# Antibody Fv variants against the head-to-tail stopper

Target, the head-to-tail stopper: MVADYAGEPLYPGDLVNYPSRQGNGVRASDAIVRRTYFVRVEGRKFPMLKVQPTGTDSRSEKPRKTLRAEHVAATHVRLLRSNVTGEQDEGK

Starting Fv, numbered sequentially along each chain: VH: QVQLVQSGAEVKKPGASVKVSCKASGYTFTDYYINWVRQAPGQGLEWMGEIDLEDGDKYYDEKFQGRVTMTRDTSISTAYMELSRLRSDDTAVYYCARSGINVYISKDYWGQGTTVTVSS VL: DIQMTQSPSFLSASVGDRVTITCRASQSIASGLAWYQQKPEKAPKRLIYKASSLASGVPSRFSGSGSGTEFTLTISSLQPEDFATYYCQQYYTAPLTFGQGTKLEIK

This is the structural model for those sequences.
Amino acid sequence: MVADYAGEPLYPGDLVNYPSRQGNGVRASDAIVRRTYFVRVEGRKFPMLKVQPTGTDSRSEKPRKTLRAEHVAATHVRLLRSNVTGEQDEGK
Amino acid sequence: QVQLVQSGAEVKKPGASVKVSCKASGYTFTDYYINWVRQAPGQGLEWMGEIDLEDGDKYYDEKFQGRVTMTRDTSISTAYMELSRLRSDDTAVYYCARSGINVYISKDYWGQGTTVTVSS
Amino acid sequence: DIQMTQSPSFLSASVGDRVTITCRASQSIASGLAWYQQKPEKAPKRLIYKASSLASGVPSRFSGSGSGTEFTLTISSLQPEDFATYYCQQYYTAPLTFGQGTKLEIK
């Protein structure tokens, strides 16, 4: 099971907050989970997320120019809302 | 309208490689993933991996790790799957299928399939 | 990996029958499950996504239900064109695994 640092299950579409490195600092950034998966390190599974930043973060007065997806450890994020974005119907 | 058109059938010897193409039309190519799924004769569907067409990020089933390479060329809206060190049990029909990036998006459009036959 | 187990593997039924195919996940996949129909020598066709949403152009006799670990596909009144193999797939967590398939034959 892929879970945040508090043990809450994480699912694709969930809104999470994660630490993102931006220049000289770290922002607390909101993102949507795009993929949940595991990596193996010496036979142990580590829960991972691919996340899509929403653009909302702790530096709202200085908006990010790019919103590239990032890969983060699930144990480094916090679930904000399990309300997922609606699935796009057949390419709409 | 959405279409995925795959390259033609291939016959290969064991140890060779095959590269299958999947050309997309009728939608914004980089908004989606392409999945590769294969089906051996008389067998079920087997997911091989996916590629995020926006950034080229990939995830492969462990079964194929080290033998499969998934790529794309966004300038011609084409995805590729290359399988190396072919064995006779790689004989199958290989499909590309589109999926979205939101949660719960399944594979809504499929290519026609590409038959790959590996025989000694 | 999440294992998907379909039952039955084979089903024979008559036109007009109600048929039910089940799919079980080895762990919760929420509603991240799709059902596909495949006819011989054709690509699969999506019937159901998000466990219960009917795909565009699919007849209303097809329906899906379930969440978590247990899911069903129901055909309310079987038609001759429904003979096919049916697959479930979880698309919740990579690798995106398929069930082994259910071959439906019409008596």

All structures and effects on binding described here came from computational prediction, not laboratory measurement.

1. Applied to the starting Fv, VH Asp57His/Ile105Tyr with VL Ala30Trp was predicted to be detrimental to binding. VH Asp57, in CDR-H2, had formed salt bridges with target Arg35 and Lys50 and a hydrogen bond to target His71. VH Ile105 had rested against target Glu87, and VL Ala30 against target Tyr11. The variant could not be placed reliably, so its contacts were unknown. Losing a negative charge and adding two bulky rings were both plausible costs. The starting Fv remained the current lead.

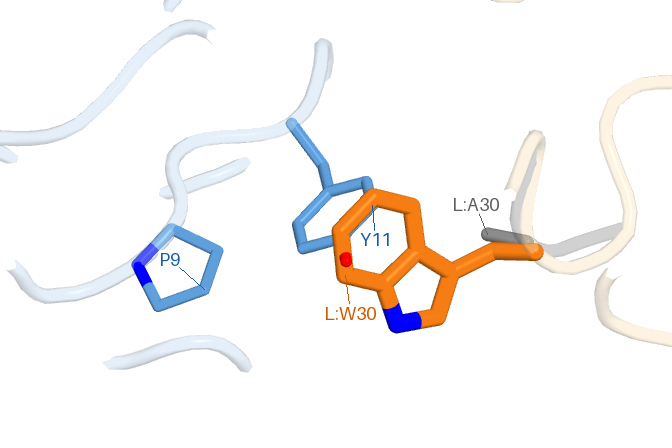
VL Ala30Trp laid onto the earlier pose near target Pro9 and Tyr11, with the old side chain gray, the new one orange and target residues blue. Throughout, dashed lines are the polar contacts of just the one model drawn; the text follows the consensus of the predictions, so the two can differ.

2. With VH Arg98Pro and VL Ser28Gly/Tyr91His in place, predicted engagement of the target was worse than for the current lead. VH Arg98 had only grazed target Glu90, and neither VL residue had held a steady contact. No dependable pose emerged, and the old contacts explained little. Proline restricts a backbone while glycine loosens it, so the loops may have changed shape.

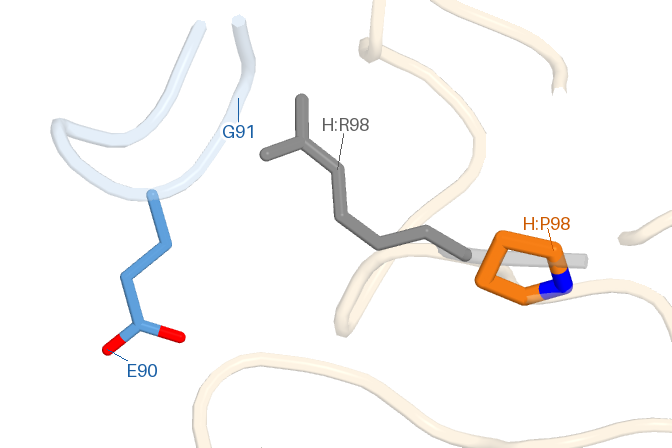
VH Arg98Pro, shown with target Glu90 and Gly91.

3. VH Asp52Gln/Tyr59Val weakened predicted binding. In CDR-H2, VH Asp52 had formed salt bridges with target Arg34 and Lys50, while VH Tyr59 had lain against target Tyr37. The new binding geometry was uncertain. Glutamine can hydrogen bond but carries no charge, and valine lacks the reach and flat face of a ring, so either mutation could have been responsible.

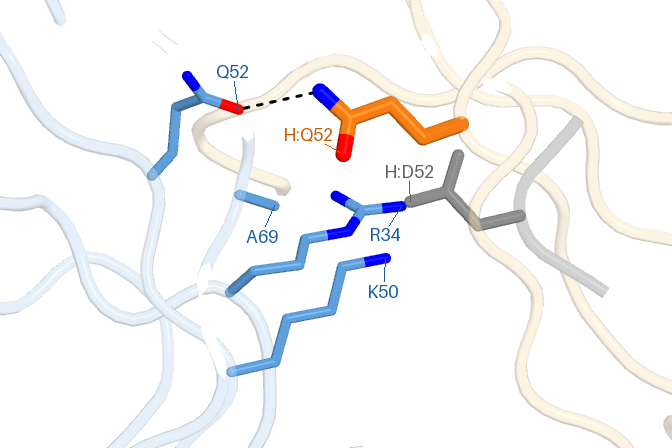
VH Asp52Gln, shown with target Arg34, Lys50, Gln52 and Ala69.

4. For VH Asp52Asn/Tyr59Leu/Ser106Phe, the predicted interface was worse than that of the current lead. The same two CDR-H2 contacts were affected, along with VH Ser106, which had brushed target Glu87. Asparagine preserves the size of aspartate and leucine reaches further than valine, yet the pose was again unresolved. This was consistent with a need for the charge or the ring, although the added phenylalanine clouded the comparison.

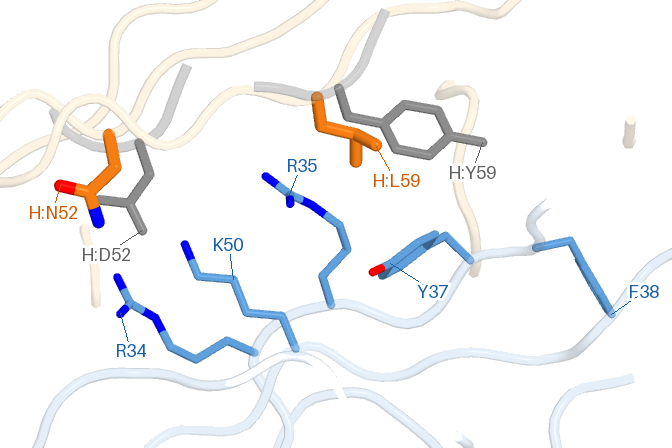
VH Asp52Asn/Tyr59Leu laid onto the earlier pose, with target Arg34, Tyr37 and Lys50.

5. Introducing VH Arg98Asn/Ser106Thr with VL Tyr49His was predicted to harm binding. The original residues had made glancing contacts with the target's acidic tail, at Glu90, Glu87 and Asp89 respectively. Removing a positive charge there may have reduced electrostatic attraction, but there was no trustworthy pose against which to check that idea.

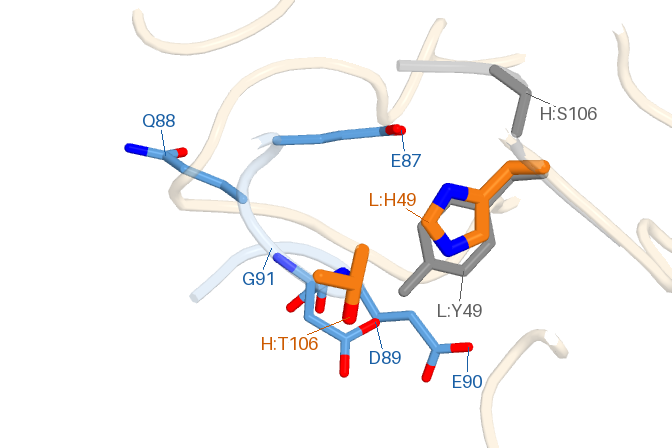
VH Ser106Thr and VL Tyr49His laid onto the earlier pose, with target Glu87 through Gly91.

6. With VH Arg98Tyr/Val103Asn in CDR-H3, the Fv was predicted to engage the target less well than the current lead. VH Val103 had lightly touched target Pro12, Gly13 and Thr85, and its polar replacement could not be located with confidence. Like the earlier replacements of VH Arg98, tyrosine removed a positive charge near target Glu90. That suggested a role for the arginine, though it was never changed alone.

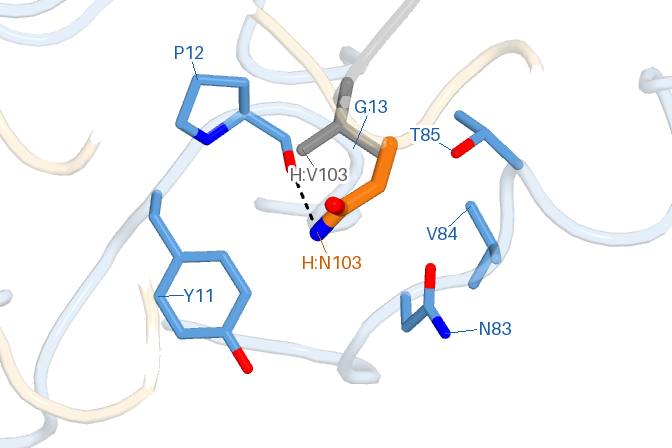
VH Val103Asn, shown with target Pro12, Gly13 and Thr85.

7. VH Asp57Ser/Ile101Tyr with VL Ser56Asn reduced predicted binding. VH Ile101 had leaned on target Arg34, whereas VL Ser56 had lacked a consistent partner. The variant's contacts were undetermined, but serine could not have supplied the salt bridges from VH Asp57 to target Arg35 and Lys50. As in design 1, the missing charge was a reasonable suspect.

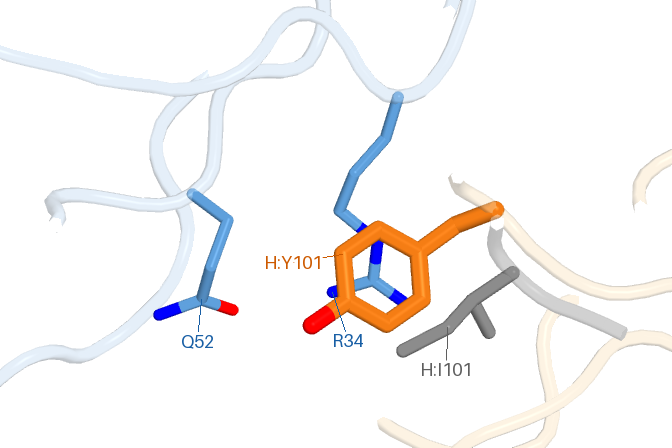
VH Ile101Tyr, shown with target Arg34 and Gln52.

8. The computed interface for VH Asn102Trp/Ile105Arg with VL Ser28Thr ranked below that of the current lead. Both original VH residues had packed against target Glu87, and VH Asn102 had also hydrogen bonded to the backbone of target Gly86. VL Ser28 had made no lasting contact. Arginine near glutamate looks attractive on paper, but no convincing pose resulted, perhaps because two large side chains crowded CDR-H3.

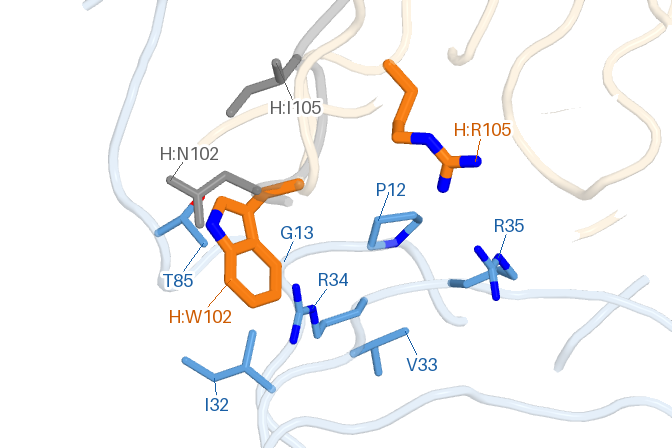
VH Asn102Trp/Ile105Arg, shown with target Pro12, Arg34, Arg35 and Thr85.

9. Applied to the starting Fv, VH Ile101Pro/Ile105Thr/Lys107Ile was predicted to be highly beneficial for binding. VH Pro101 gave up the isoleucine's contact with target Arg34, VH Thr105 kept the packing against target Glu87, and VH position 107 had no steady contact before or after. The gains appeared at neighbouring residues as the pose shifted. Target Arg34 now hydrogen bonded with the backbone of VH Asn102, packed against VH Val103 and paired backbone to backbone with VH Tyr104. Proline may have favored a better-fitting CDR-H3 shape, and polar threonine may have suited the glutamate, but no single mutation could be credited. All three were carried forward in the current lead.

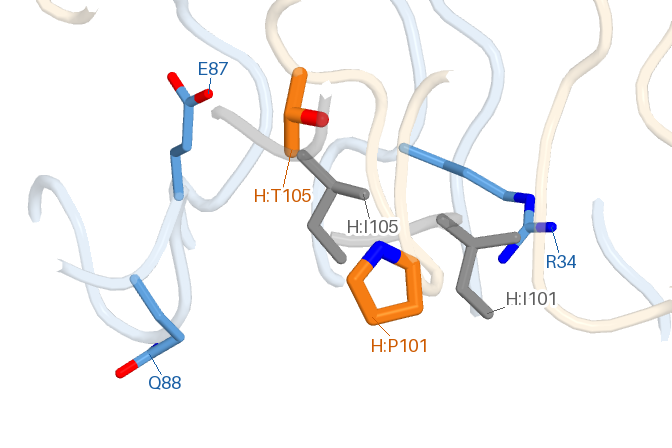
VH Ile101Pro/Ile105Thr, shown with target Arg34, Glu87 and Gln88.

10. With VL Ala30Gly/Thr93Ile added, predicted engagement was better than for the current lead. In the shifted pose, VL Thr93 of CDR-L3 had hydrogen bonded to the backbone of target Thr36 and Tyr37 and packed against target Thr36 and Phe38. Isoleucine surrendered those bonds but nestled against target Val2, Thr36, Tyr37 and Phe38. VL Gly30 kept only a trace of the alanine's contact with target Tyr11. Broader nonpolar packing plausibly outweighed these losses, although the mutations were not separated. This variant became the current lead.

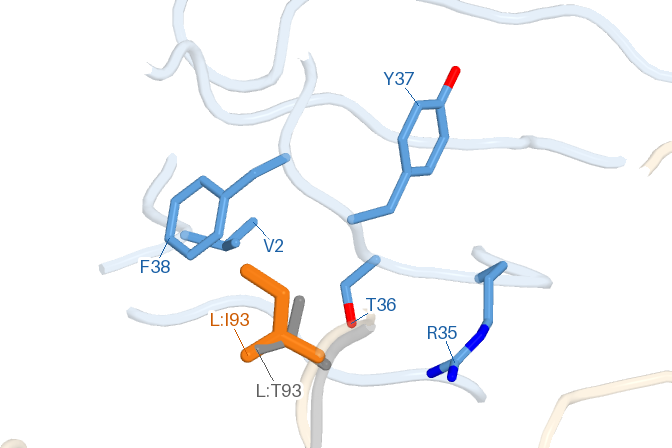
VL Thr93Ile, shown with target Val2, Thr36, Tyr37 and Phe38.

11. VH Tyr33Glu with VL Tyr92Leu greatly weakened predicted binding. VH Tyr33 had lain against target Arg35. VL Tyr92 had packed against target Val2 and Tyr11, hydrogen bonded to the backbone of target Val2 and Leu10, and bonded through its own backbone to target Thr36. No reliable pose remained. Leucine offers neither ring nor hydroxyl, and any attraction between the new glutamate and target Arg35 apparently could not offset the loss of both tyrosines.

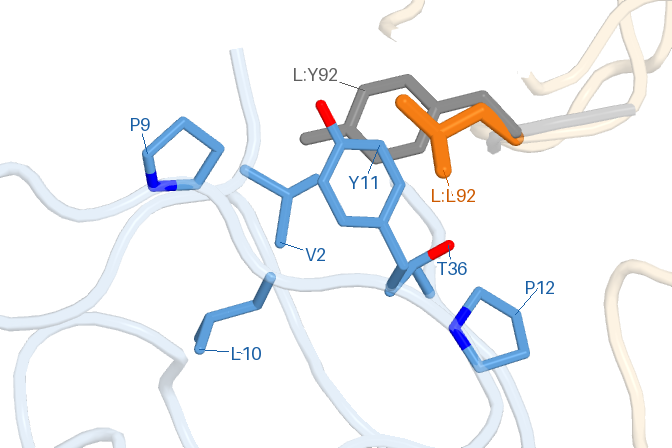
VL Tyr92Leu laid onto the earlier pose, with target Val2, Leu10, Tyr11 and Thr36.

12. For VH Tyr104Phe with VL Gly32Phe/Ala94Glu, the modelled interface was far worse than that of the current lead. VH Tyr104 had packed against target Arg35 beside its backbone bond to target Arg34. VL Ala94 had paired with the backbone of target Thr36 and Phe38 and touched target Tyr37, while VL Gly32 had no regular partner. The variant's placement was uncertain. The VH mutation removed only a hydroxyl, so new bulk or charge at the two small VL positions seemed the likelier cause.

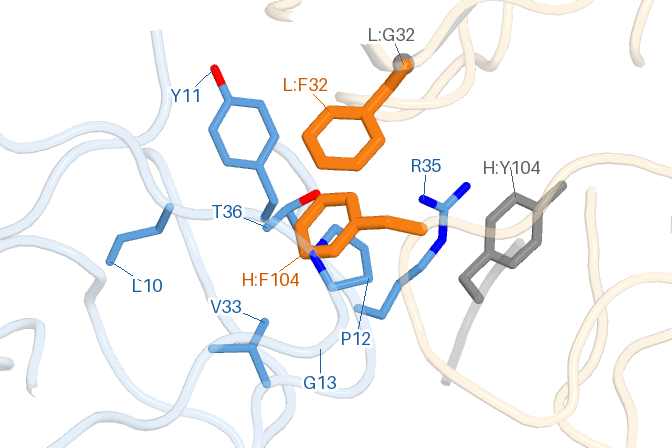
VH Tyr104Phe and VL Gly32Phe laid onto the earlier pose, with target Tyr11, Pro12, Arg35 and Thr36.

13. Introducing VH Tyr104Trp with VL Lys50His/Ala55Leu was predicted to be strongly detrimental to binding. The pose moved, and VH Trp104 lay against target Tyr11 and Pro12 instead of target Arg34 and Arg35. The backbone bond from VH Asn102 to target Arg34 also disappeared. In CDR-L2, VL Lys50 had formed a salt bridge with target Asp89 and a hydrogen bond to the backbone of target Glu87, whereas histidine merely grazed target Gly86. VL Leu55 lost the alanine's faint contact with target Glu90. A larger ring and a lost charge may thus have loosened two patches at once.

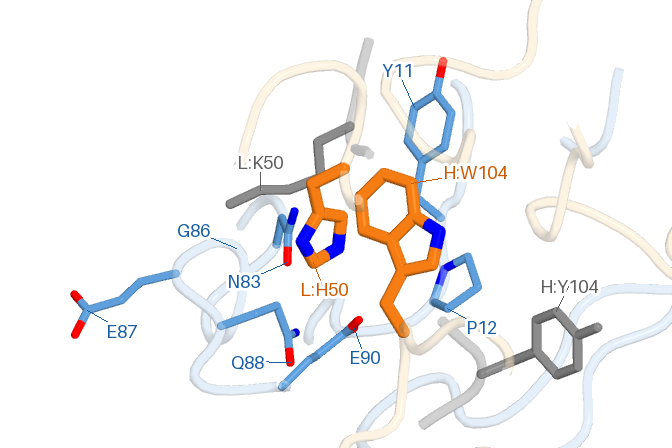
VH Tyr104Trp and VL Lys50His, shown with target Tyr11, Pro12, Gly86 and Glu87.

14. With VL Tyr91Lys/Ile93Leu in place, predicted engagement fell far below that of the current lead. VL Tyr91 had hydrogen bonded to and packed against target Glu87. Lysine, despite its complementary charge, only skimmed target Pro12. VL Leu93 kept target Tyr37 and Phe38 but lost target Val2 and Thr36, suggesting that side-chain branching mattered. In the altered pose, VH Asp57 and Tyr59 gained contacts with target Arg35, but VH Tyr59 lost its bond to the backbone of target Phe38, and VH Glu50 and Glu62 lost packing against target Arg35 and Arg40 respectively.

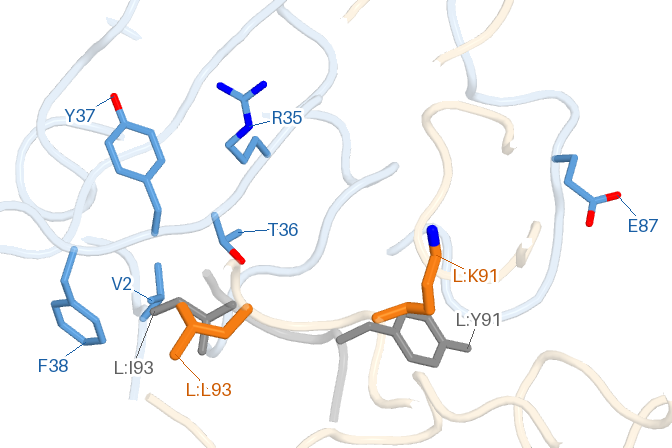
VL Tyr91Lys/Ile93Leu, shown with target Val2, Tyr37, Phe38 and Glu87.

15. VH Val103Lys/Tyr104Arg with VL Ala55Ser sharply weakened predicted binding. VH Lys103 retained the valine's contact with target Arg34 and also reached target Pro12, Gly13 and Thr85. VH Arg104 kept the backbone pairing and added hydrogen bonds to target Thr36, but placed a positive charge beside target Arg35. VL Ser55 brushed target Asp89 instead of Glu90. Nearby, VL Arg46 switched its salt bridge from target Glu90 to Asp89, and VL Tyr49 lost its bond to target Glu90. Repulsion and the rearranged tail may have cost more than the added contacts returned.

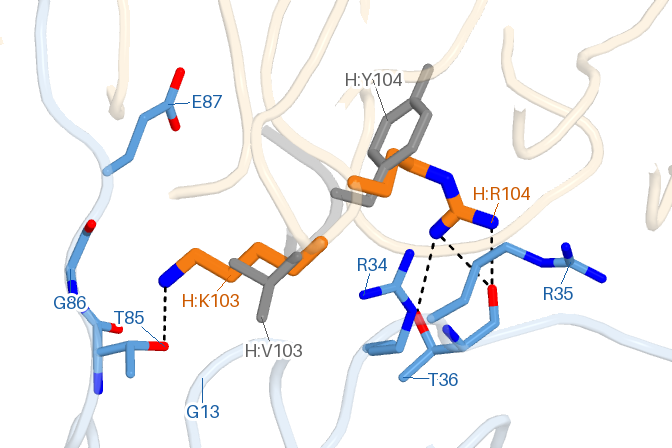
VH Val103Lys/Tyr104Arg, shown with target Arg34, Arg35, Thr36 and Thr85.

16. The predicted interface for VL Ile29Lys/Ile93Met/Ala94Leu was much poorer than that of the current lead. VL Ile29 had scarcely reached target Tyr11, but VL Ile93 and Ala94 had fitted closely along target Thr36 to Phe38. With no credible pose for the variant, the cause could only be inferred. Flexible methionine may have filled the isoleucine's site less well, or leucine may have obstructed backbone pairing.

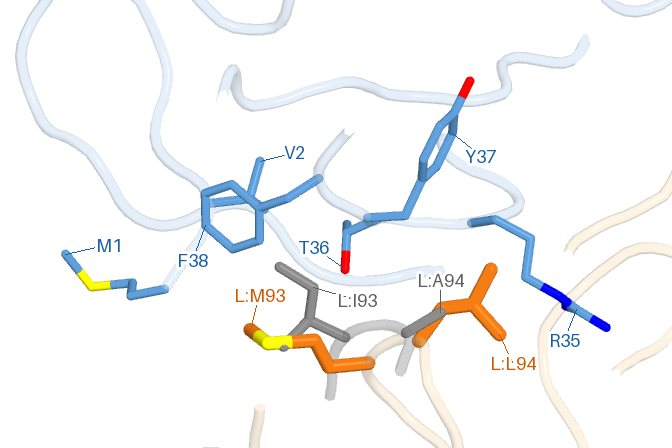
VL Ile93Met/Ala94Leu laid onto the earlier pose, with target Val2, Thr36, Tyr37 and Phe38.

17. Applied to the current lead, VL Ser56Asn/Ala94Tyr was predicted to impair binding severely. VL Asn56 still touched target Glu90 but lacked the serine's backbone hydrogen bond to it. VL Tyr94 packed against target Arg35 and Tyr37 and kept the backbone bond to target Thr36, but lost the one to target Phe38. As the pose shifted, the salt bridges from VH Asp52 to target Arg34 and from VH Asp55 to target Lys50 broke. Together with designs 12 and 16, this suggested little room at VL position 94.

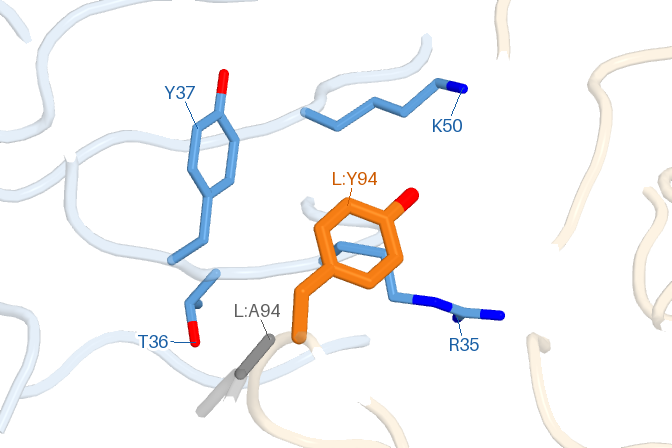
VL Ala94Tyr, shown with target Arg35, Thr36, Tyr37 and Lys50.

Design 10 was the best overall, carrying VH Ile101Pro/Ile105Thr/Lys107Ile and VL Ala30Gly/Thr93Ile. Its interface was modelled with confidence, and its predicted binding was far better than that of the starting Fv.

Its sequence: VH: QVQLVQSGAEVKKPGASVKVSCKASGYTFTDYYINWVRQAPGQGLEWMGEIDLEDGDKYYDEKFQGRVTMTRDTSISTAYMELSRLRSDDTAVYYCARSGPNVYTSIDYWGQGTTVTVSS VL: DIQMTQSPSFLSASVGDRVTITCRASQSIGSGLAWYQQKPEKAPKRLIYKASSLASGVPSRFSGSGSGTEFTLTISSLQPEDFATYYCQQYYIAPLTFGQGTKLEIK

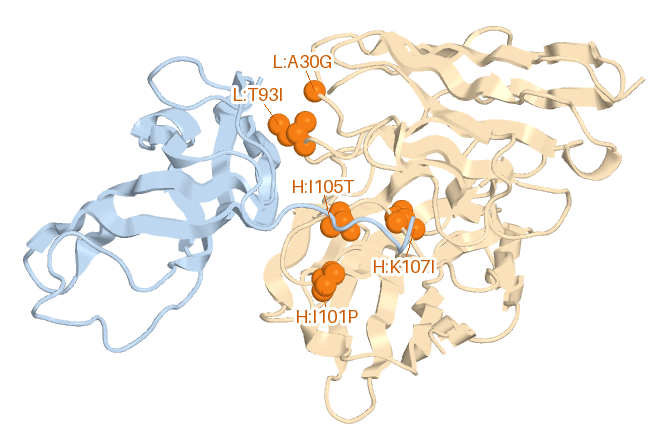
The whole final complex, with the target pale blue, the Fv pale orange and side chains that differ from the start as orange spheres.

The predictions favored a binder that gripped the target strand from Arg34 to Phe38 through backbone hydrogen bonds, supplied by VH Asn102 and Tyr104 and by VL Tyr92 and Ala94. Around these, they favored a small residue at VL 94, a beta-branched nonpolar one at VL 93, and tyrosines at VH 33, 59 and 104 and VL 91 and 92. In CDR-H3, VH Pro101, Thr105 and Ile107 were favored as a set.

Charge was best matched patch by patch. Acidic VH Glu50, Asp52, Asp55, Asp57 and Glu62 met the target's basic Arg34, Arg35, Arg40 and Lys50, while VL Arg46 and Lys50 met its acidic Glu87, Asp89 and Glu90. The predictions disfavored designs that neutralized VH 52, VH 57 or VL 50, replaced the contacting tyrosines, enlarged VL 94 or put a positive charge beside target Arg35. Because every design combined mutations, each preference for a single position remained an inference.